Student: Which surface does this nanobody cover on its target, a RelE/ParE family toxin from Endomicrobium trichonymphae?

The target sequence is: MRIFKTKRFGKLARKASITDTALKEAAGQVENFTDLGGDVYKLRFARDGEGKSGGYRFILFFRQGDKLILKYLFSKSNRANIKDDELKEFKDDAKTMLSLTNEQIEVQKKLCYLKELL

The starting nanobody is: QVQLQESGGGLVQAGGSLRLSCAASERTYNVLAYGWFRQGPGKEREFAAAIDLLSDSTYYADSVKGRFTISRDNDKNTVYLQMNSLKPDDTAVYYCAAATRRVDEGTLRPKDFDYWGQGTQVTVSS

Computed backbone of the complex, before any changes:
């Protein structure tokens, strides 16, 4: 399975001091994903010393056996959840981004709009 | 959806220069190429320039080759058309376009592009 982060997600993760290694580990724990519909999922992320109800929430796009795209994150202390109109936009984005061809992915990586986690 | 907005058009004297800009929306995940087309009075929309984003190959219509240069700024998600040595025959509405397929010499027709801007007028006076 190929794992990516968007440029926006990368900026948010850096501000939160979340490493690519931690992101890859979290992305491998599919049993912990909450299905929001339309291939959009929410994942609770907590660092060592933080309770599971604290820390961050990831919004990600996922198709099993194919690819996972880390799209957005937020601190639970800053907002409780995403809004319905935001979820609708994420579902539209998931449809487009999970359907990208290999050439389209390579352009996005070349332009630094996506980064693959290796 | 991909949204494209052209700017930089206007009136310029023959022999002058003008730089067109095309700002693309953040939702350009599936775009593989950008192009510039133009439509003169009473004419059909015709190809002017294109760039393939994977190879960085550029393509130009014979009528503008050597005078026009297509380029891009990835940080601003913006495509440019530098137009030098302008002639009255260059007078047209110029359109920015985006394709979700690769482009080469055989794929530079308007139908090969999927998203279009509203256009910007360029008028070259003699």

Tutor: It covers a mostly helical patch, where the target's M97, L100, V107 and L111 lie among charged and polar residues such as D93, E103, Q104 and K110. Numbering runs sequentially along each chain, without an antibody scheme. All structures and binding effects here are computed, and would need experiments to confirm them.

Student: What does round one do, with N30L+S55G in the binder?

Tutor: The pair is predicted to diminish binding sharply. L30 keeps the backbone hydrogen bond to target Q104 and rests against T96, while position 55 still only grazes target K110. However, the binder loses its R27 salt bridge to D93 and its hydrogen bonds from T28 to Q108 and Y29 to K71. Despite some new contacts, CDR1 seems unsettled, though neither mutation can be blamed alone.

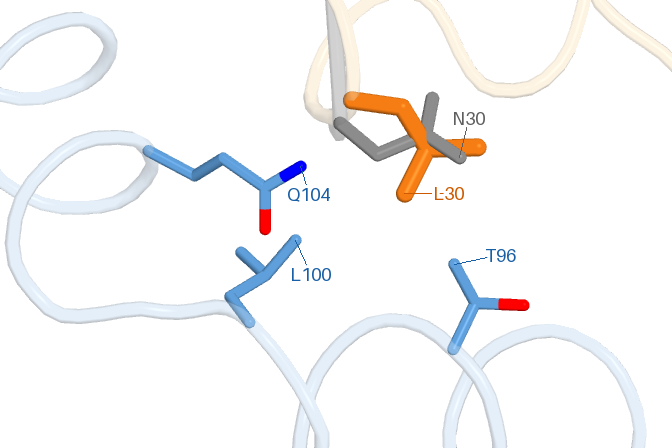
N30L beside target T96, L100 and Q104, with the old side chain gray, the new one orange and target residues blue. These views use one predicted model apiece and draw its polar contacts as dashes; the discussion ignores those that don't recur across predictions.

Student: And Y29W, in CDR1?

Tutor: It outperforms in silico and becomes the best design so far. Tyrosine hydrogen-bonds to target K71 and lies against D93, T96, M97 and L100. Tryptophan gives up K71, D93 and T96, keeps M97 and L100, and reaches T6, Q108, Y113 and L114. Its larger ring probably fills this partly hydrophobic pocket better.

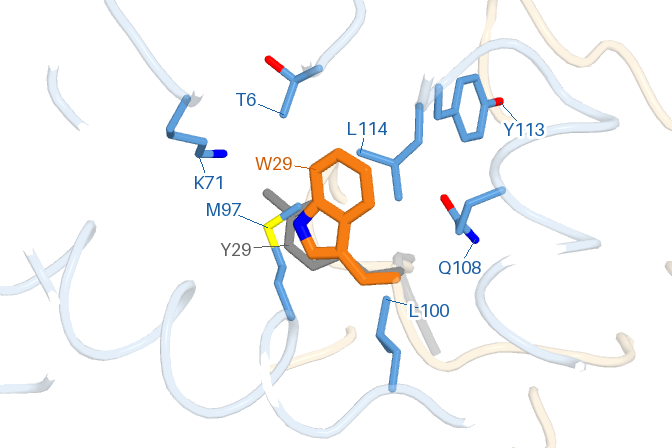
Y29W with target T6, K71, M97, L100, Q108, Y113 and L114.

Student: With W29 in place, what about L53H in CDR2?

Tutor: The predicted effect is strongly negative. Both residues touch target V107 and make a backbone hydrogen bond to K110, so the contacts don't explain it. A polar imidazole may suit the greasy valine less well than leucine does.

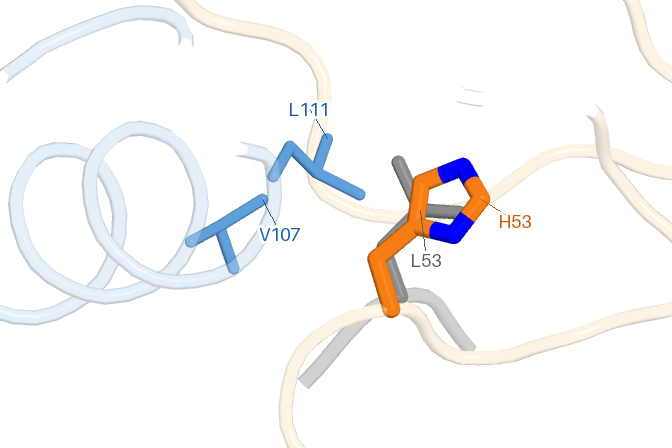
L53H near target V107 and L111.

Student: How does T28S+W29S fare?

Tutor: It underperforms badly in silico. No reliable bound arrangement emerges, so there are no new contacts to read. Serine could hardly fill the tryptophan's pocket, but T28, whose backbone bonds to target Q108, changes too.

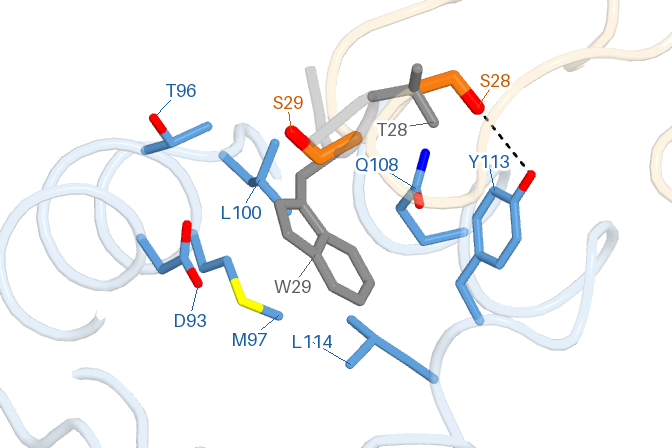
T28S+W29S with target D93, T96, M97, L100, Q108, Y113 and L114.

Student: What happens with L32M+L54Y?

Tutor: This is predicted to boost binding, and both mutations are carried forward. In CDR1, flexible M32 retains leucine's contacts with target Q104 and V107 and adds E103, perhaps by following the helix more closely. In CDR2, Y54 meets E103 and V107 just as leucine does. Binder R27 also gains contact with target E89, while binder R102 stops packing against E103. The credit belongs to the pair.

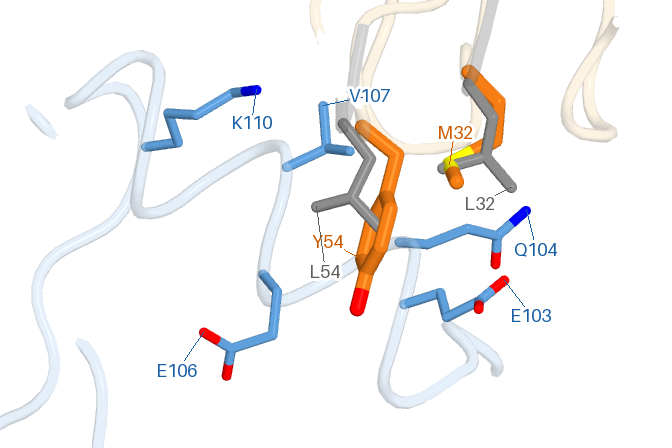
L32M+L54Y with target E103, Q104, E106, V107 and K110.

Student: Does S55T change anything?

Tutor: It is predicted to be neutral, so S55 stays. Either residue only brushes target K110, leaving the extra methyl little to do.

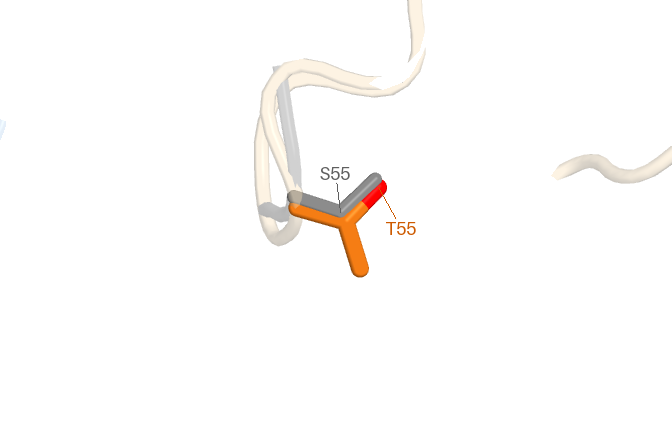
S55T, with no target residue close enough to be drawn.

Student: And Y54T?

Tutor: The predicted effect is negligible, and Y54 stays. Threonine loses the packing against target E103 and V107 but preserves the backbone hydrogen bond to K110, while binder R102 settles against E103 again. The aromatic ring therefore looks dispensable.

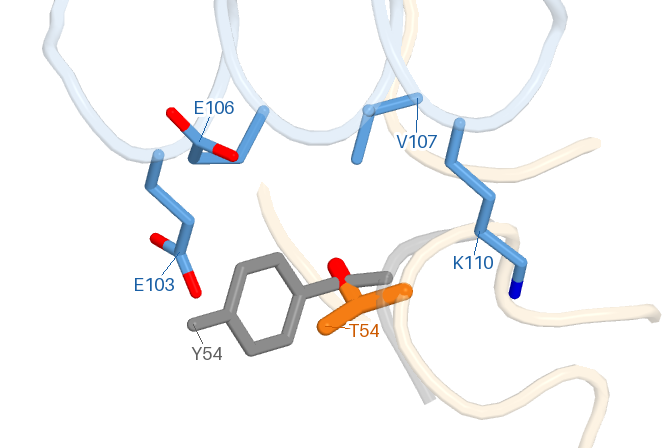
Y54T with target E103, E106, V107 and K110.

Student: What does L53I do?

Tutor: That design is predicted to bind more weakly. Isoleucine keeps the contacts with target V107 and K110 and adds L111. Elsewhere, binder R27 no longer packs against E89, and framework D75 loses a salt bridge to target K7. Branching near the backbone may shift how the nanobody sits, so hydrophobicity alone seems insufficient.

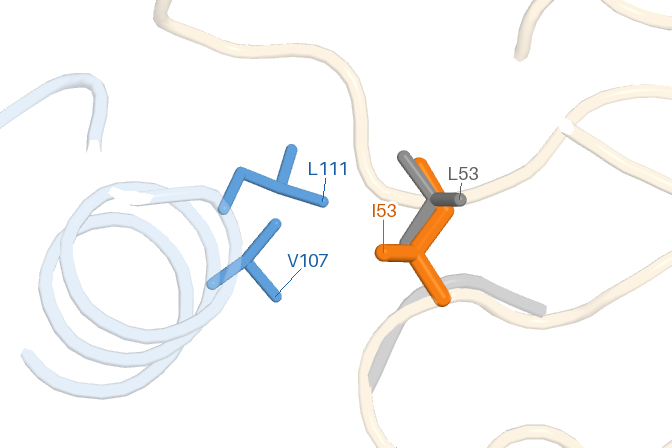
L53I near target V107 and L111.

Student: How about R27H+W29E?

Tutor: Together they are predicted to be highly deleterious. H27 lacks arginine's salt bridges to target E89 and D93. E29 still touches M97 and L100 but no longer packs against T6, Q108, Y113 or L114. A carboxylate among hydrophobic residues is probably costly, although this round cannot separate the two losses.

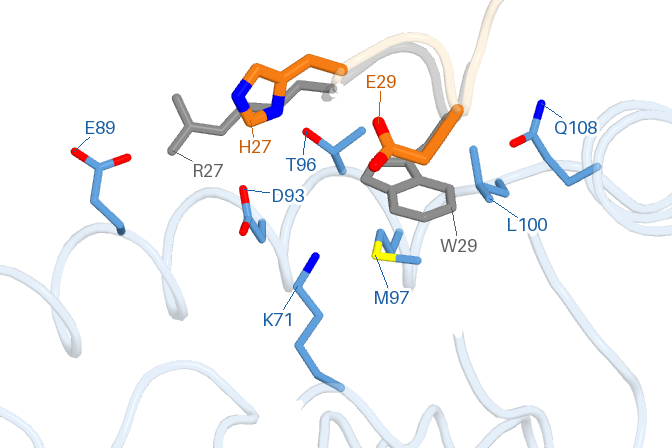
R27H+W29E with target K71, E89, D93, T96, M97, L100 and Q108.

Student: And W29F+M32I?

Tutor: The pair underperforms in silico. F29 lies against target D93, T96 and M97, much like the starting tyrosine, and misses T6, L100, Y113 and L114. I32 retains methionine's partners, which points toward the smaller ring as the cause without proving it.

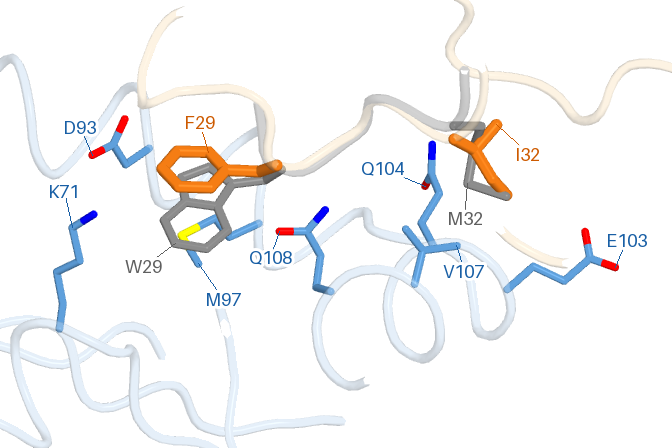
W29F+M32I with target K71, D93, M97, E103, Q104, V107 and Q108.

Student: What about R102H, in CDR3?

Tutor: It is predicted to diminish binding. Arginine forms a salt bridge with target E103, whereas histidine, shorter and mostly uncharged, scarcely reaches it. Losing that charge pair is the likely cost.

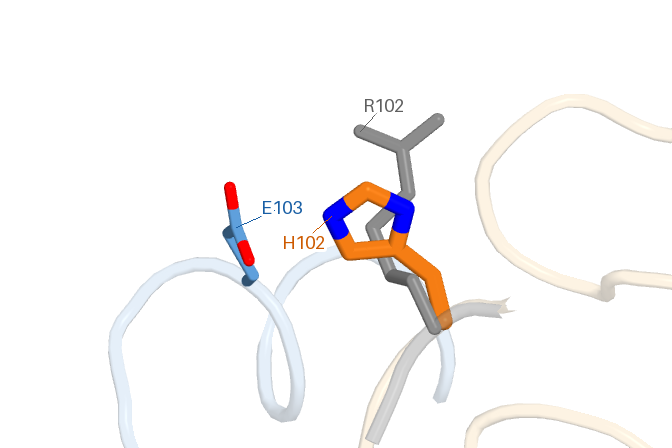
R102H near target E103.

Student: How does W29Y+N30L turn out?

Tutor: The predicted effect is heavily negative. Y29 hydrogen-bonds to target D93 but leaves T6, Y113 and L114, and the backbone bonds from positions 29 and 30 to target Q108 and Q104 vanish. The framework's bridge to K7 goes too. N30L appears in both this round and the first, which makes it suspect, but it is never tested alone.

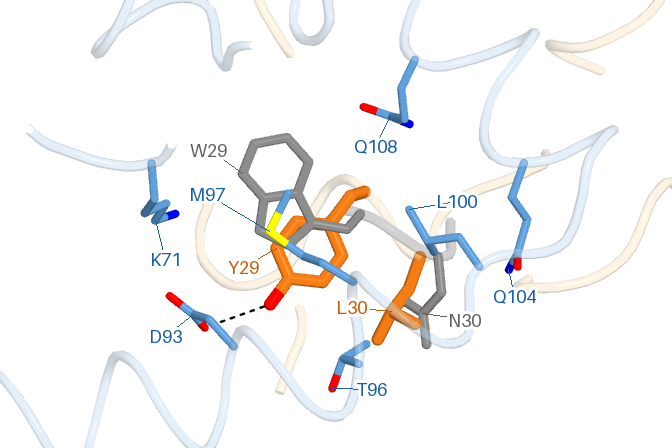
W29Y+N30L with target K71, D93, T96, M97, L100, Q104 and Q108.

Student: And W29T by itself?

Tutor: It is predicted to bind far more weakly. Threonine retains the backbone bond to target Q108 but none of tryptophan's packing. Binder T28 also loses its bond to Q108, and D75 its bridge to K7. This single mutation suggests that the large ring anchors contacts well beyond its own pocket.

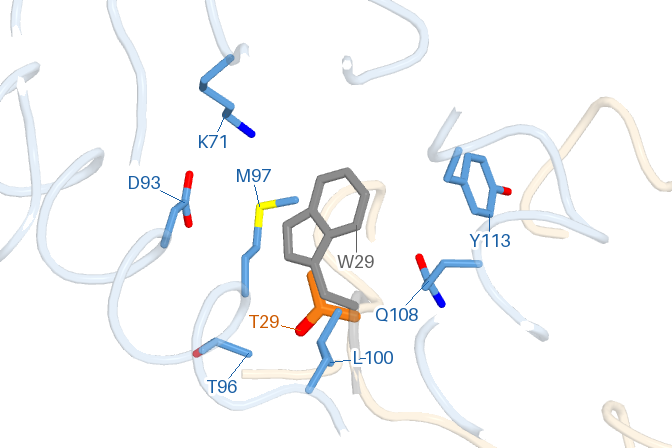
W29T with target K71, D93, T96, M97, L100, Q108 and Y113.

Student: What does L53Y+Y54I give?

Tutor: It underperforms by a wide margin in silico. Y53 adds target L111 to its V107 contact, I54 drops E103, and both keep their backbone bonds to K110. Those modest shifts hardly explain the result. Since position 54 tolerates threonine, a poor fit of the ring at 53 is the likelier cause.

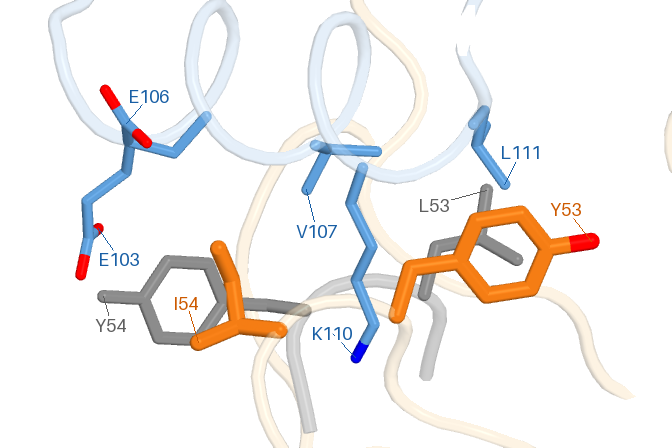
L53Y+Y54I with target E103, E106, V107, K110 and L111.

Student: What about R27K+D56Q?

Tutor: The pair is predicted to be roughly neutral and is not kept. K27 bridges to target E89 but not D93. In CDR2, Q56 gives up aspartate's salt bridge to target K110, and binder L53 loses its backbone bond there. These links may contribute little, as is common when water competes for polar groups.

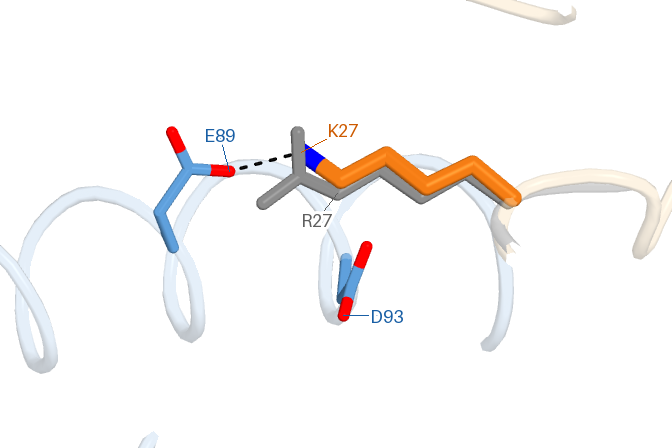
R27K near target E89 and D93.

Student: And R27H+S55Y?

Tutor: Predicted binding is essentially unchanged, so neither is kept. H27 replaces the salt bridges with a hydrogen bond to target D93, Y55 merely skims K110, and binder R102 regains packing against E103. Tolerance of histidine here suggests that W29E drives the loss seen with R27H+W29E.

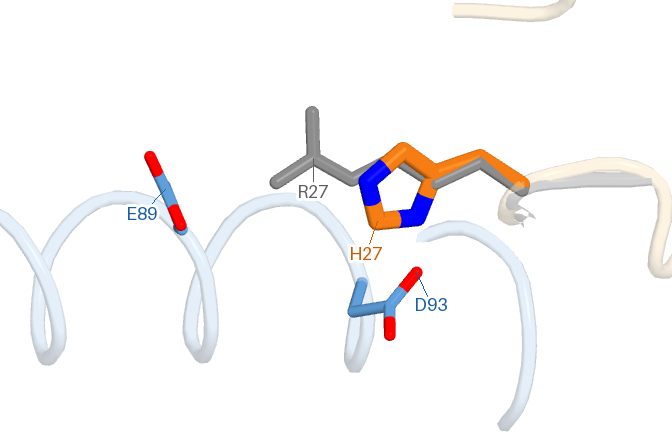
R27H near target E89 and D93.

Student: Which design is best overall?

Tutor: Y29W+L32M+L54Y, which is predicted to bind much more tightly than the start, with a confidently modelled interface.

Its sequence is: QVQLQESGGGLVQAGGSLRLSCAASERTWNVMAYGWFRQGPGKEREFAAAIDLYSDSTYYADSVKGRFTISRDNDKNTVYLQMNSLKPDDTAVYYCAAATRRVDEGTLRPKDFDYWGQGTQVTVSS

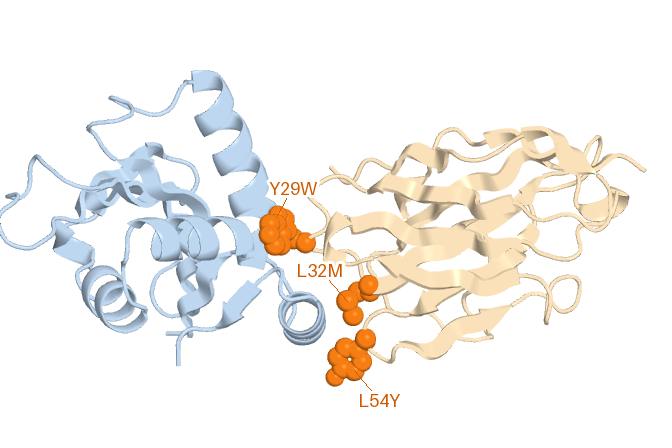
The whole final complex, with the target pale blue, the binder pale orange and side chains that differ from the start as orange spheres.

Student: So what does this target want from a binder?

Tutor: The predictions favor tryptophan at binder position 29 above all, filling the pocket around target M97, L100, Y113 and L114. They favor leucine at 53 against V107, and arginine at 102 to pair with E103. Methionine at 32 suits the helix, though its benefit is only seen alongside Y54. Keeping N30 is prudent, as is preserving CDR1's backbone bonds to target Q104 and Q108. Binder positions 27, 54, 55 and 56 look more forgiving. The things to avoid are smaller or charged side chains at 29, rings or beta-branching at 53, and giving up the long, positive side chain at 102.